User: I have two sequences and want to learn what makes a binder better here. The target is Non-histone chromosomal protein 6 from leotiomyceta, possibly one domain of it, and the binder is a nanobody. Numbering runs sequentially along each chain.
Target sequence: MPKEAKAKKAPKGRTEKKKKDPNAPKRGLSAYMFFANEQRENVREENPGITFGQVGKVLGERWKALNDKQRTPYEAKAAQDKKRYEDEKASYNADAEEEESS
Starting nanobody sequence: QVKLQESGGGLVQPGESLTLSCAVSVRDFDKYDVGWYRQAPGKQREMVASIDINGKTYYLDSVKGRFTVSRDNTKNTVKLQMNSLKPEDTAIYYCNALLLIDGESYEYWGQGTQVTVSS

Predicted starting complex, target first:
């Protein structure tokens, strides 16, 4: 039985928002996420009336059925997006260090 | 930990409108497909409307033209505008979110909000 008593202490309100910086870089998408974004509509068109959850199952099954050649374009997109994220993260951290040294 | 909280349900007369809202407490709301299901007494749960991460909407045929689903990724909410309500729209309406990650899918459900259209 999961415990309900989580340590959600003191209402922090909106005055303490350091945990979620809107300027923080967004993490890159995985190869599967690029595949799913591309194929979501095709699955719905091929399966009229398909439920929301069933679309997810079909996408997962199709992803797992791909061979290495078929996955390569999505892996390339993910690698490129990871590089974008790492570059943005480096700039973000450099700005934070500059502010602290002042 | 994903939490969905519906609001906006109630008792209305035929022809009236209601707006349902769902607050989804997640960090990356823009990566979730979201939507609305309903379940009337004695019936199976059915999808009413959904909106995916690409912004594409889908509707049950019987609500097309009357219901509109929308999302606000800055407020982490999804809304269902229900116009021209009929007694057959009476049901518990559930907010639903779907996350696709690493070839797996994860569905999350709210507790539901009652909509009753009296005759």
């Amino acid at each position: 039985m999961p415990k309900e008593a989580k340590a959600k202490k003191a209402p922090k309100g909106r005055t303490e928002k350091k945990k979620k910086d809107p300027n923080a870089p967004k993490r890159g998408l995985s190869a599967y996420m690029f595949f799913a974004n591309e194929q979501r509509e095709n699955v719905r068109e091929e399966n009229p009336g398909i439920t929301f959850g069933q679309v997810g199952k079909v996408l997962g099954e199709r992803w797992k059925a791909l061979n290495d050649k078929q996955r390569t374009p999505y892996e390339a997109k993910a690698a490129q997006d990871k590089k974008r994220y790492e570059d943005e993260k480096a700039s973000y951290n450099a700005d934070a260090e500059e502010e602290e040294s002042s | 930990q994903v939490k969905l909280q519906e609001s906006g349900g109630g008792l209305v007369q035929p022809g009236e409108s209601l707006t349902l809202s769902c607050a989804v407490s997640v960090r990356d709301f823009d990566k979730y497909d979201v939507g609305w299901y309903r379940q009337a007494p004695g019936k199976q749960r059915e999808m009413v409307a959904s909106i995916d991460i690409n912004g594409k909407t889908y509707y049950l045929d019987s609500v097309k033209g009357r219901f509109t689903v929308s999302r606000d990724n800055t407020k982490n909410t999804v809304k269902l505008q229900m116009n021209s309500l009929k007694p057959e729209d009476t049901a518990i309406y559930y907010c639903n979110a779907l996350l696709l990650i690493d070839g797996e899918s994860y569905e999350y459900w709210g507790q539901g909000t009652q909509v009753t259209v009296s005759s």
Where does the nanobody sit, and what holds it there?

Advisor: Every gain, loss or tie I describe, like every structure, is a computed estimate, not a measurement. In the model, the nanobody covers target helix residues from Y32 to R44 and from F52 to K64, plus nearby loop residues such as K20, R27, L29 and T51. The surface is mixed: F52, L29, M33 and Y32 offer greasy or aromatic contact, while R27, R40, R44 and K64 bring positive charge.

In the starting design, binder residues Y37, S50, N96 and L98 all pack on target F52. D33 pairs with R40, K56 with E41, and E104 with K64. I53 packs on N37, L100 on Y32, I101 on M33 and S105 on G56. This design is the first template; a mutation joins the template only if the design carrying it is predicted to bind better.

User: Claim: the D33I plus Y58D design is a better binder than the template. Agree or disagree?

Advisor: Disagree; it is predicted to bind worse, so the template stays as it is. In the template, D33 in CDR1 packs on target R40 and F52 and forms a salt bridge with R40, while Y58 in CDR2 packs on R44. The model finds no placement for the new pair that it trusts, so there are no new contacts to compare. A likely factor is that isoleucine carries no charge to pair with R40. The two mutations come together, so their shares can't be separated.

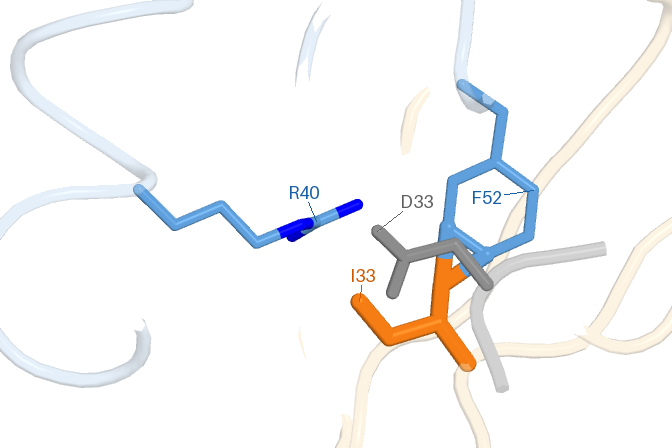
The D33I mutation near target residues R40 and F52, with the old side chain in gray, the new one in orange and the target's residues in blue. Here and below, any dashes link polar atoms that lie close in one sampled model; the text goes by what most predictions agree on, which may be fewer bonds.

User: Could I trouble you to assess whether K31F plus S50F turns this into a better or a worse binder? One is in CDR1, the other in CDR2.

Advisor: A better binder, by prediction, and both mutations enter the template. K31 packs on target L29; F31 packs on R27, L29 and M33. At position 50, serine and phenylalanine both pack on F52, but phenylalanine is far larger and aromatic. The whole pose also shifts: M47 now packs on F52, I53 reaches L29, and D52 gains a salt bridge with R40, while D33 and D52 no longer pack on R40. The added greasy surface probably helps, though the pair doesn't show which mutation matters more.

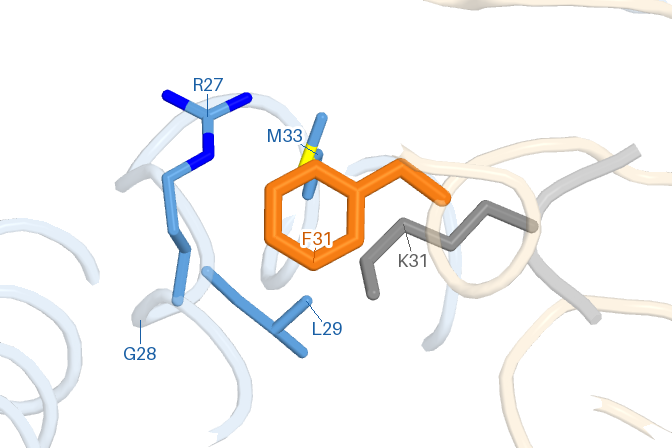
The K31F mutation beside target residues R27, G28, L29 and M33.

User: Pick the right word for the predicted binding of F31I plus D102S: stronger or weaker?

Advisor: Weaker, and by a wide margin, so F31 and D102 stay. F31 packs on target R27, L29 and M33. D102, in CDR3, only grazes Y32 and K64. With both changed, the model offers no dependable placement. Isoleucine is still greasy but lacks the flat aromatic ring of phenylalanine, which may matter beside these three residues. Serine also removes a negative charge, and this design can't tell us which change does the damage.

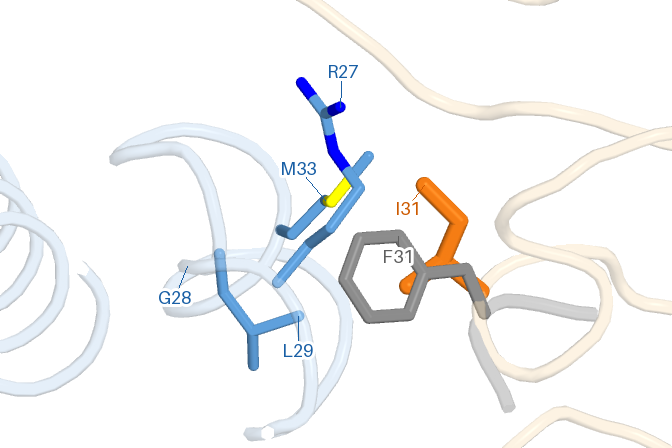
The F31I mutation beside target residues R27, G28, L29 and M33.

User: We are trying to decide which designs to keep. Should G103L, in CDR3, bind the target worse than the template?

Advisor: Yes, much worse than the template, according to the prediction, so G103 stays. Glycine has no side chain, and here it lies at the edge of contact with target Y32, G60, W63 and K64. The leucine design has no reliable modelled pose. The simplest inference is size: leucine adds bulk where the template has almost none, close to several target residues.

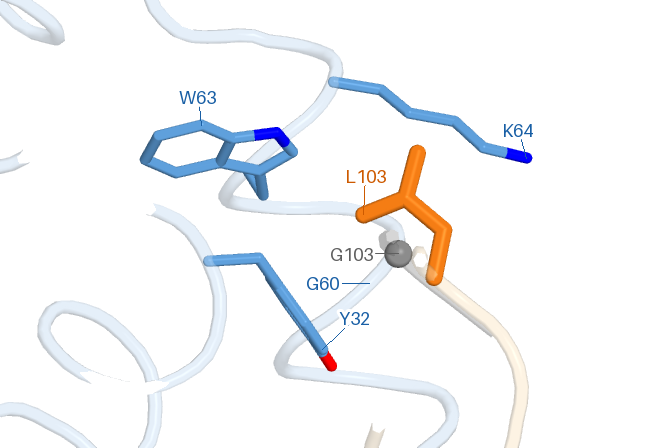
The G103L mutation near target residues Y32, G60, W63 and K64.

User: Claim: the F50M variant is a better binder than the template. Agree or disagree?

Advisor: Disagree; it is predicted to be about equal, and the template keeps F50. Both side chains pack on target F52, and in the methionine design L100 also packs on G56. Methionine is large and greasy too, so it can plausibly stand in for phenylalanine here. That suggests position 50 needs hydrophobic bulk against F52 more than it needs an aromatic ring.

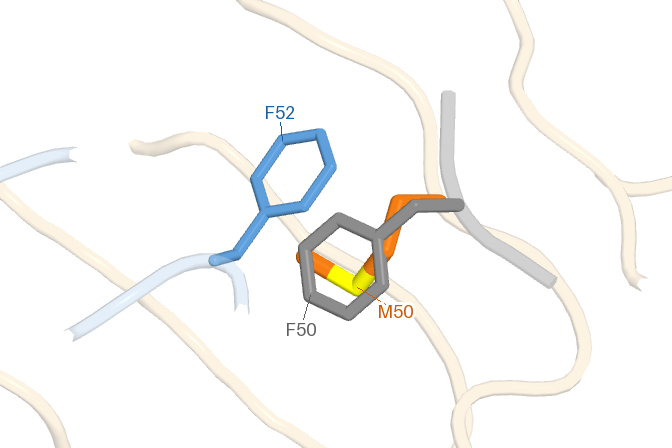
The F50M mutation against target residue F52.

User: Could I trouble you with D28N plus S105K? Does the pair make a better or a worse binder?

Advisor: A much worse binder, as predicted, so neither mutation is kept. D28, in CDR1, forms a salt bridge with target R27, and S105, in CDR3, packs on G56. No trustworthy pose emerges for the double mutant. Asparagine gives up the negative charge that pairs with R27, and lysine brings a long, positive side chain to a target surface already rich in positive charge. Either could contribute, and the design doesn't separate them.

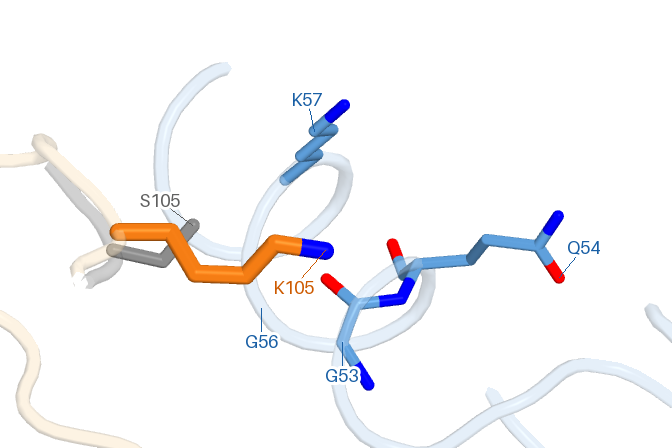
The S105K mutation, laid onto the earlier design's pose, near target residues G53, Q54, G56 and K57.

User: Pick the right word for L98F, another CDR3 mutation: is its predicted binding stronger or weaker?

Advisor: Weaker, by a large margin; L98 remains. In the template, L98 packs on target F52 and G53. Phenylalanine is also greasy, so hydrophobicity alone doesn't account for the drop, and the model gives no firm pose to show what changes. Phenylalanine's greater size may be the problem, with L98 already packed against the target. More aromatic surface is not automatically an improvement, even next to F52.

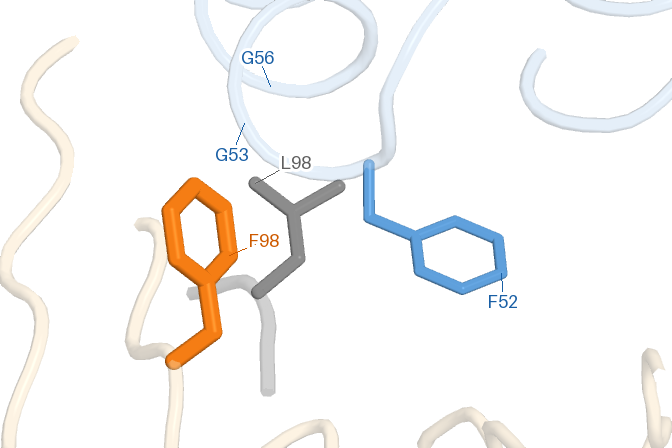
The L98F mutation near target residues F52, G53 and G56.

User: We still have to choose which designs to keep. Should S105E bind worse than the template?

Advisor: Yes, far worse than the template by prediction, and S105 stays. Serine packs on target G56, while the glutamate design has no settled pose. This mutation is alone, so the predicted loss belongs to it. Glutamate's negative charge might have been expected to suit nearby K57, yet the result is still poor. Its larger size is a plausible reason, since serine is small and already in contact with G56.

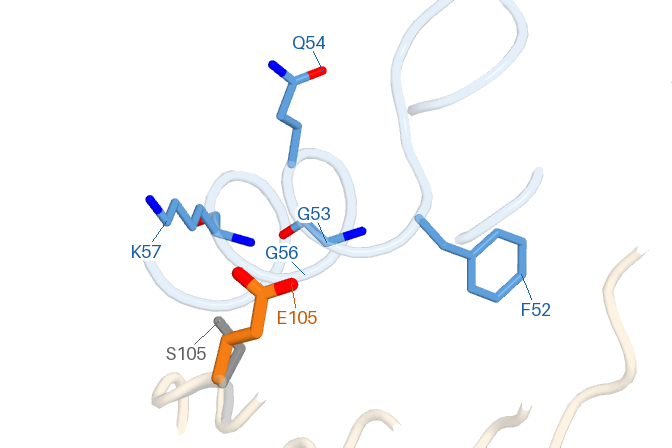
The S105E mutation, laid onto the earlier design's pose, near target residues F52, G53, Q54, G56 and K57.

User: Claim: F50M plus I53R, both in CDR2, gives a better binder than the template. Agree or disagree?

Advisor: Disagree; the prediction is worse binding, and the template is unchanged. M50 still packs on target F52, as F50 does. I53 packs on L29 and N37, whereas R53 makes only slight contact with M33 and N37. Since F50M alone comes out about equal on this same template, I53R probably accounts for most of the loss. A charged arginine is a poor replacement for greasy contact with L29.

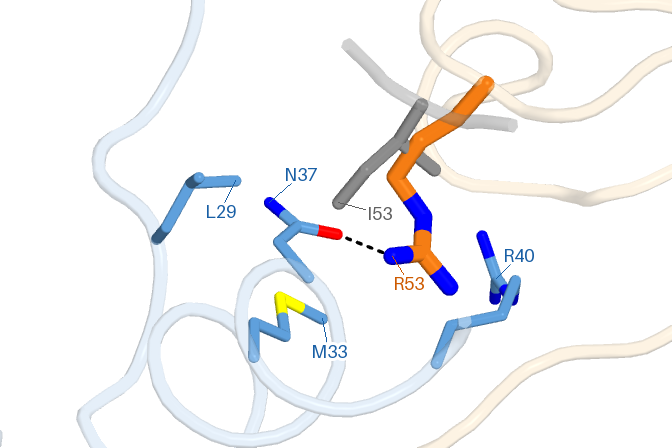
The I53R mutation near target residues L29, M33, N37 and R40.

User: Could I trouble you to assess N54W plus S105K? Is that a better or a worse binder?

Advisor: A much worse one in the predictions, so N54 and S105 stay. N54, in CDR2, sits at the fringe of contact with target N37, while S105 packs on G56. The model can't place this double mutant with confidence. Tryptophan is much bulkier than asparagine, and lysine is longer than serine and charged, so crowding is a reasonable suspicion. How much each mutation contributes is unknown.

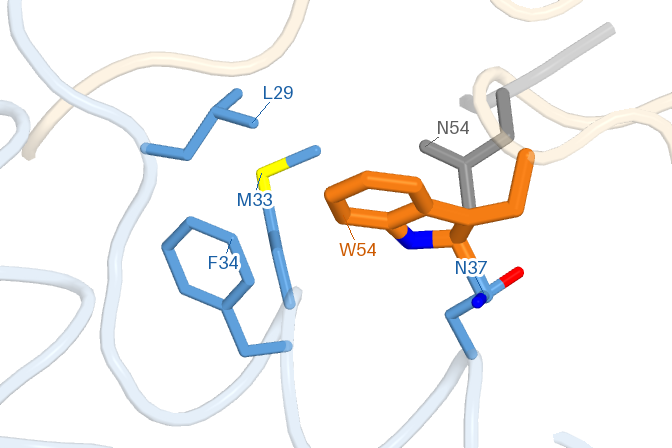
The N54W mutation near target residues L29, M33, F34 and N37.

User: Pick the right word for I53F on its own: stronger or weaker predicted binding?

Advisor: Stronger, and F53 joins the template. I53 packs on target L29 and N37; F53 packs on L29, M33 and N37. The one listed loss is D33's packing on F52. The larger aromatic side chain probably helps by covering more of the greasy surface formed by L29 and M33. Arginine at this position made only marginal contact, so the kind of bulk seems to matter, not just the length.

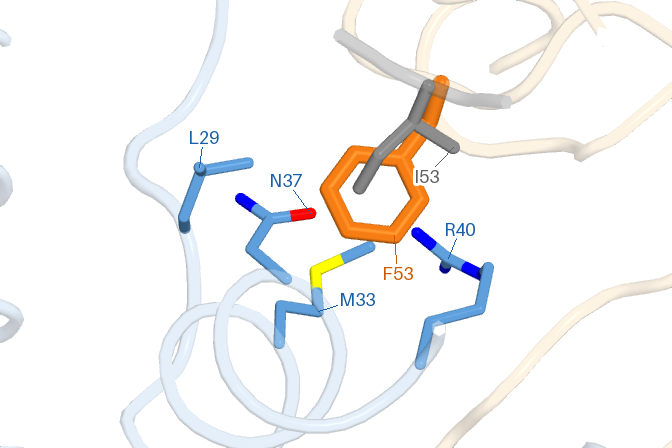
The I53F mutation near target residues L29, M33, N37 and R40.

User: We need to know what to keep. Should F50E plus F53N bind worse than the updated template?

Advisor: Yes, worse than the template by prediction, so both phenylalanines stay. E50 still packs on target F52 and gains salt bridges with R40 and R44. N53 forms an H-bond to N37 but no longer packs on L29, M33 and N37. Elsewhere, D33 regains packing on F52, while D52 loses its salt bridge with R40, N54 its H-bond to N37, and Y58 its packing on F52. The new polar contacts apparently don't repay the lost greasy ones, though the pair leaves the individual effects open.

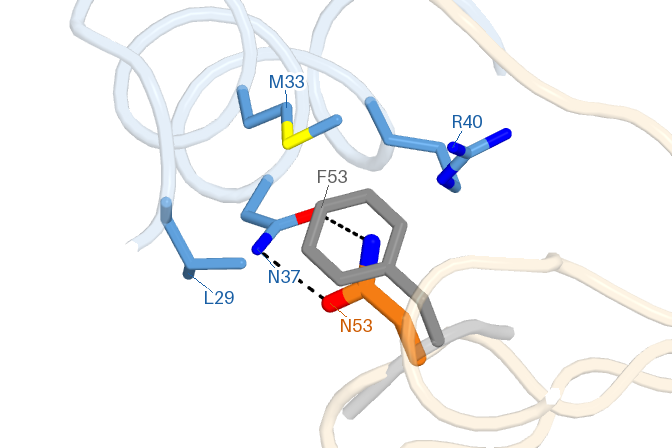
The F53N mutation near target residues L29, M33, N37 and R40.

User: Claim: D102V is a better binder than the template. Agree or disagree?

Advisor: Disagree; its predicted binding is far worse, and D102 is retained. This CDR3 aspartate only just reaches target Y32 and W63, so its contacts don't explain so large a drop, and the valine design has no dependable pose to consult. Valine does remove a negative charge facing a largely basic target, which may be part of the story. A residue with little direct contact can still be costly to change.

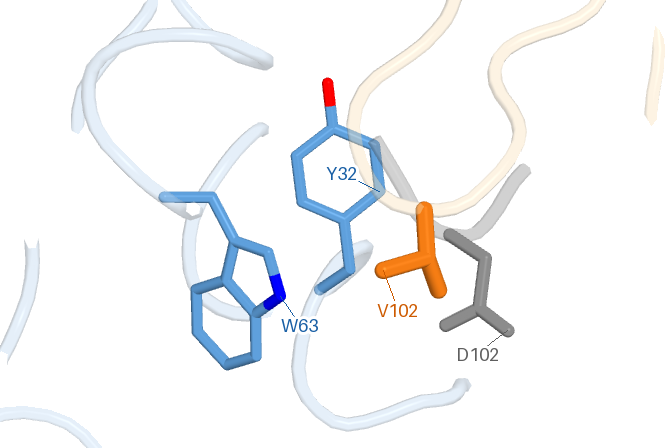
The D102V mutation near target residues Y32 and W63.

User: Could I trouble you to assess N54S plus L100Y, one in CDR2 and one in CDR3? Better or worse?

Advisor: A better binder, by prediction, and both mutations enter the template. S54 keeps the H-bond to target N37 that N54 makes in this template. L100 packs on Y32, while Y100 packs on both Y32 and A36. S105 also gains H-bonds to Y32 and to the backbone of G56. The larger aromatic side chain at 100 plausibly adds useful contact, but the mutations arrive together, so the gain can't be assigned to Y100 alone.

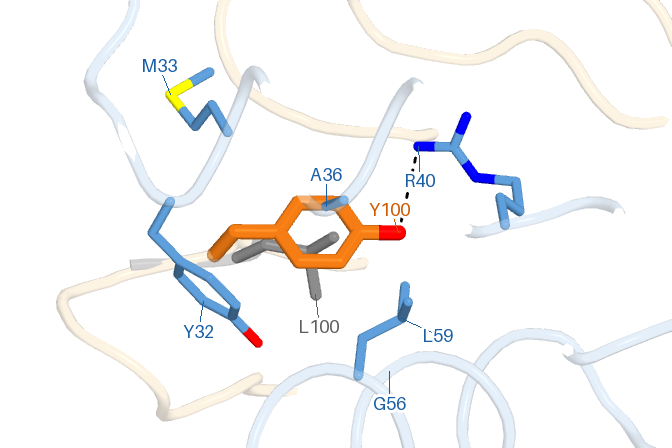
The L100Y mutation near target residues Y32, M33, A36, R40, G56 and L59.

User: Pick the right word for E107N, late in CDR3: stronger or weaker predicted binding?

Advisor: Weaker, and greatly so; E107 stays. Glutamate has only a light touch on target G53, and asparagine has no lasting contact with the target. L98 also stops packing on G53. Those are small changes for such a large predicted loss, so the contacts don't fully explain it. The mutation does remove a negative charge, but no salt bridge to the target is seen at E107, so that remains only a possible factor.

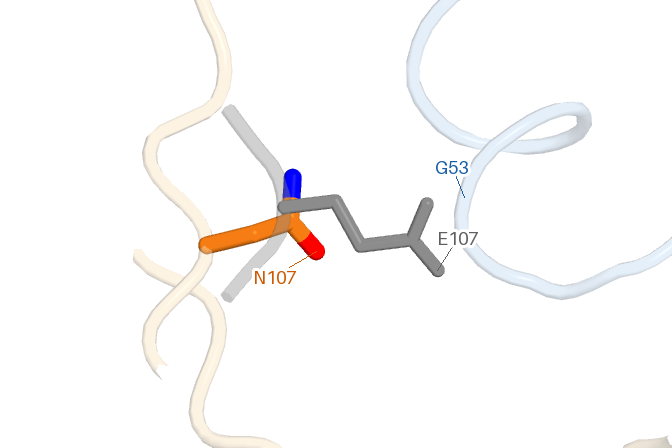
The E107N mutation near target residue G53.

User: For the keep-or-drop decision, should F53I plus Y58R bind worse than the template?

Advisor: Yes, far worse than the template in the predictions, and neither mutation is kept. F53 packs on target L29, M33 and N37, and Y58 packs on F52. With both replaced, no pose is reliable enough to interpret. Arginine exchanges an aromatic side chain for a positive one in a region that includes R40 and R44, so charge repulsion is a plausible contributor. This pair alone can't say how much comes from F53I.

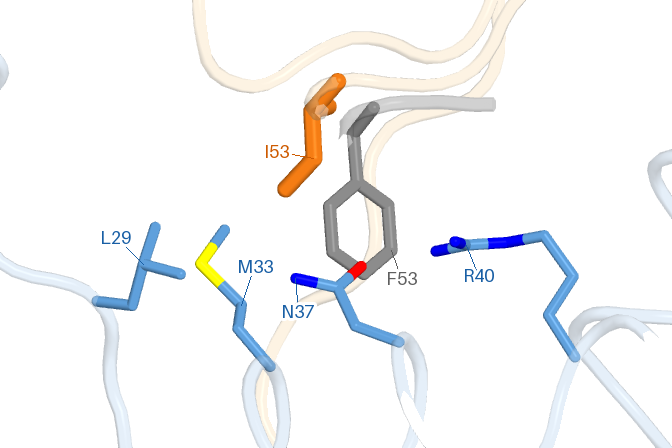
The F53I mutation, from the design that also carries Y58R, near target residues L29, M33, N37 and R40.

User: Claim: Y58S is a better binder than the template. Agree or disagree?

Advisor: Disagree; it is predicted to bind far worse, so Y58 stays. Tyrosine packs on target F52. Serine makes an H-bond to R44 instead, and L98 loses its packing on G53. Serine is too small to replace tyrosine's aromatic surface, and the new H-bond apparently doesn't compensate. Here the mutation stands alone, so the predicted loss can be tied to position 58.

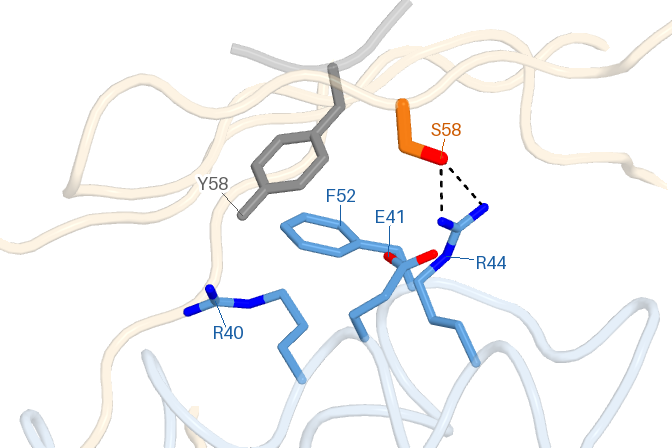
The Y58S mutation near target residues R40, E41, R44 and F52.

User: Could I trouble you with F53I by itself? Better or worse than the template?

Advisor: A much worse binder, by prediction, and F53 remains. I53 still packs on target L29, M33 and N37, and Y58 gains packing on R40. However, S54 loses its H-bond to N37, and S105 loses those to Y32 and the backbone of G56. Isoleucine's smaller, non-aromatic side chain may support the surrounding interface less well, but the list of contacts at position 53 doesn't show why the drop is so large.

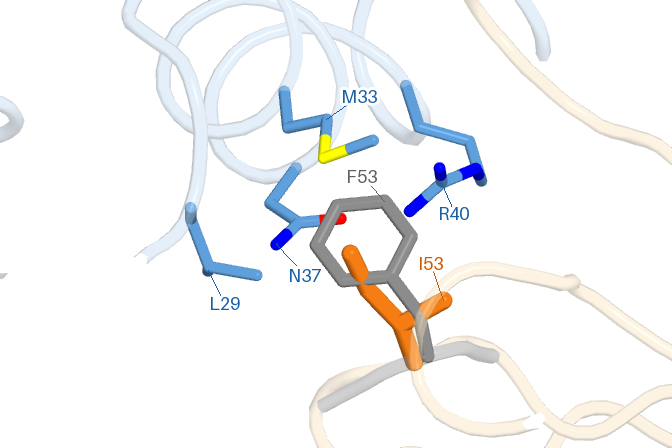
The F53I mutation, tested alone, near target residues L29, M33, N37 and R40.

User: Which design is best overall, then, and what does it look like?

Advisor: The best is the current template, carrying K31F, S50F, I53F, N54S and L100Y. It is predicted to bind far better than the starting design, with a confident modelled interface.
Final nanobody sequence: QVKLQESGGGLVQPGESLTLSCAVSVRDFDFYDVGWYRQAPGKQREMVAFIDFSGKTYYLDSVKGRFTVSRDNTKNTVKLQMNSLKPEDTAIYYCNALLYIDGESYEYWGQGTQVTVSS

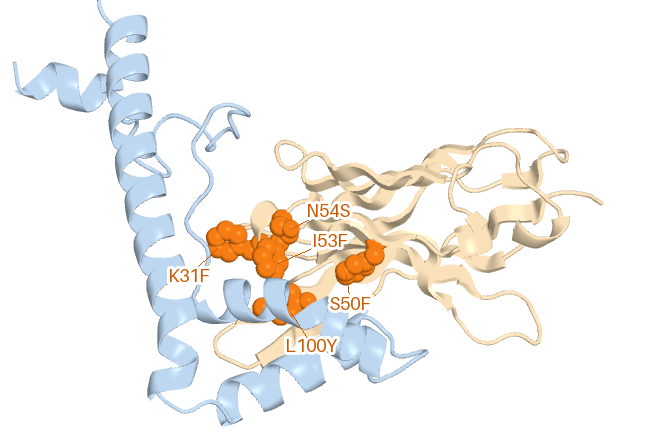
The whole final complex, with the target in pale blue, the binder in pale orange and the side chains that differ from the start as orange spheres.

User: What does this target want from a binder?

Advisor: The predictions favor greasy and aromatic contact at the center, with negative charges placed to meet the target's basic residues. Position 50 wants a large hydrophobic side chain against target F52; phenylalanine and methionine look interchangeable there. Position 53 favors phenylalanine over L29, M33 and N37, with isoleucine predicted worse and arginine or asparagine unpromising in paired tests. Y58 should stay aromatic against F52, and L98 should stay leucine.

F31 and Y100 also look favorable, near R27 and M33 and near Y32 and A36 respectively, but each arrived with a partner, so their separate value is uncertain. S54 keeps an H-bond to N37, with the same caution.

For charge, the final model pairs D28 with R27, D33 and D52 with R40, and E104 with K64. Keeping these acids is sensible, although D28 and D33 were changed only in pairs, and D52 and E104 were never changed. D102 and E107 also deserve to stay, even though their contacts don't explain why.

Finally, avoid bulk at G103 and keep S105 small: it touches G56, glutamate there is predicted far worse, and lysine fares badly in both pairs that include it. Above all, don't trade the greasy core for extra polar contacts; an added salt bridge or H-bond doesn't rescue the predicted binding in the designs that try it.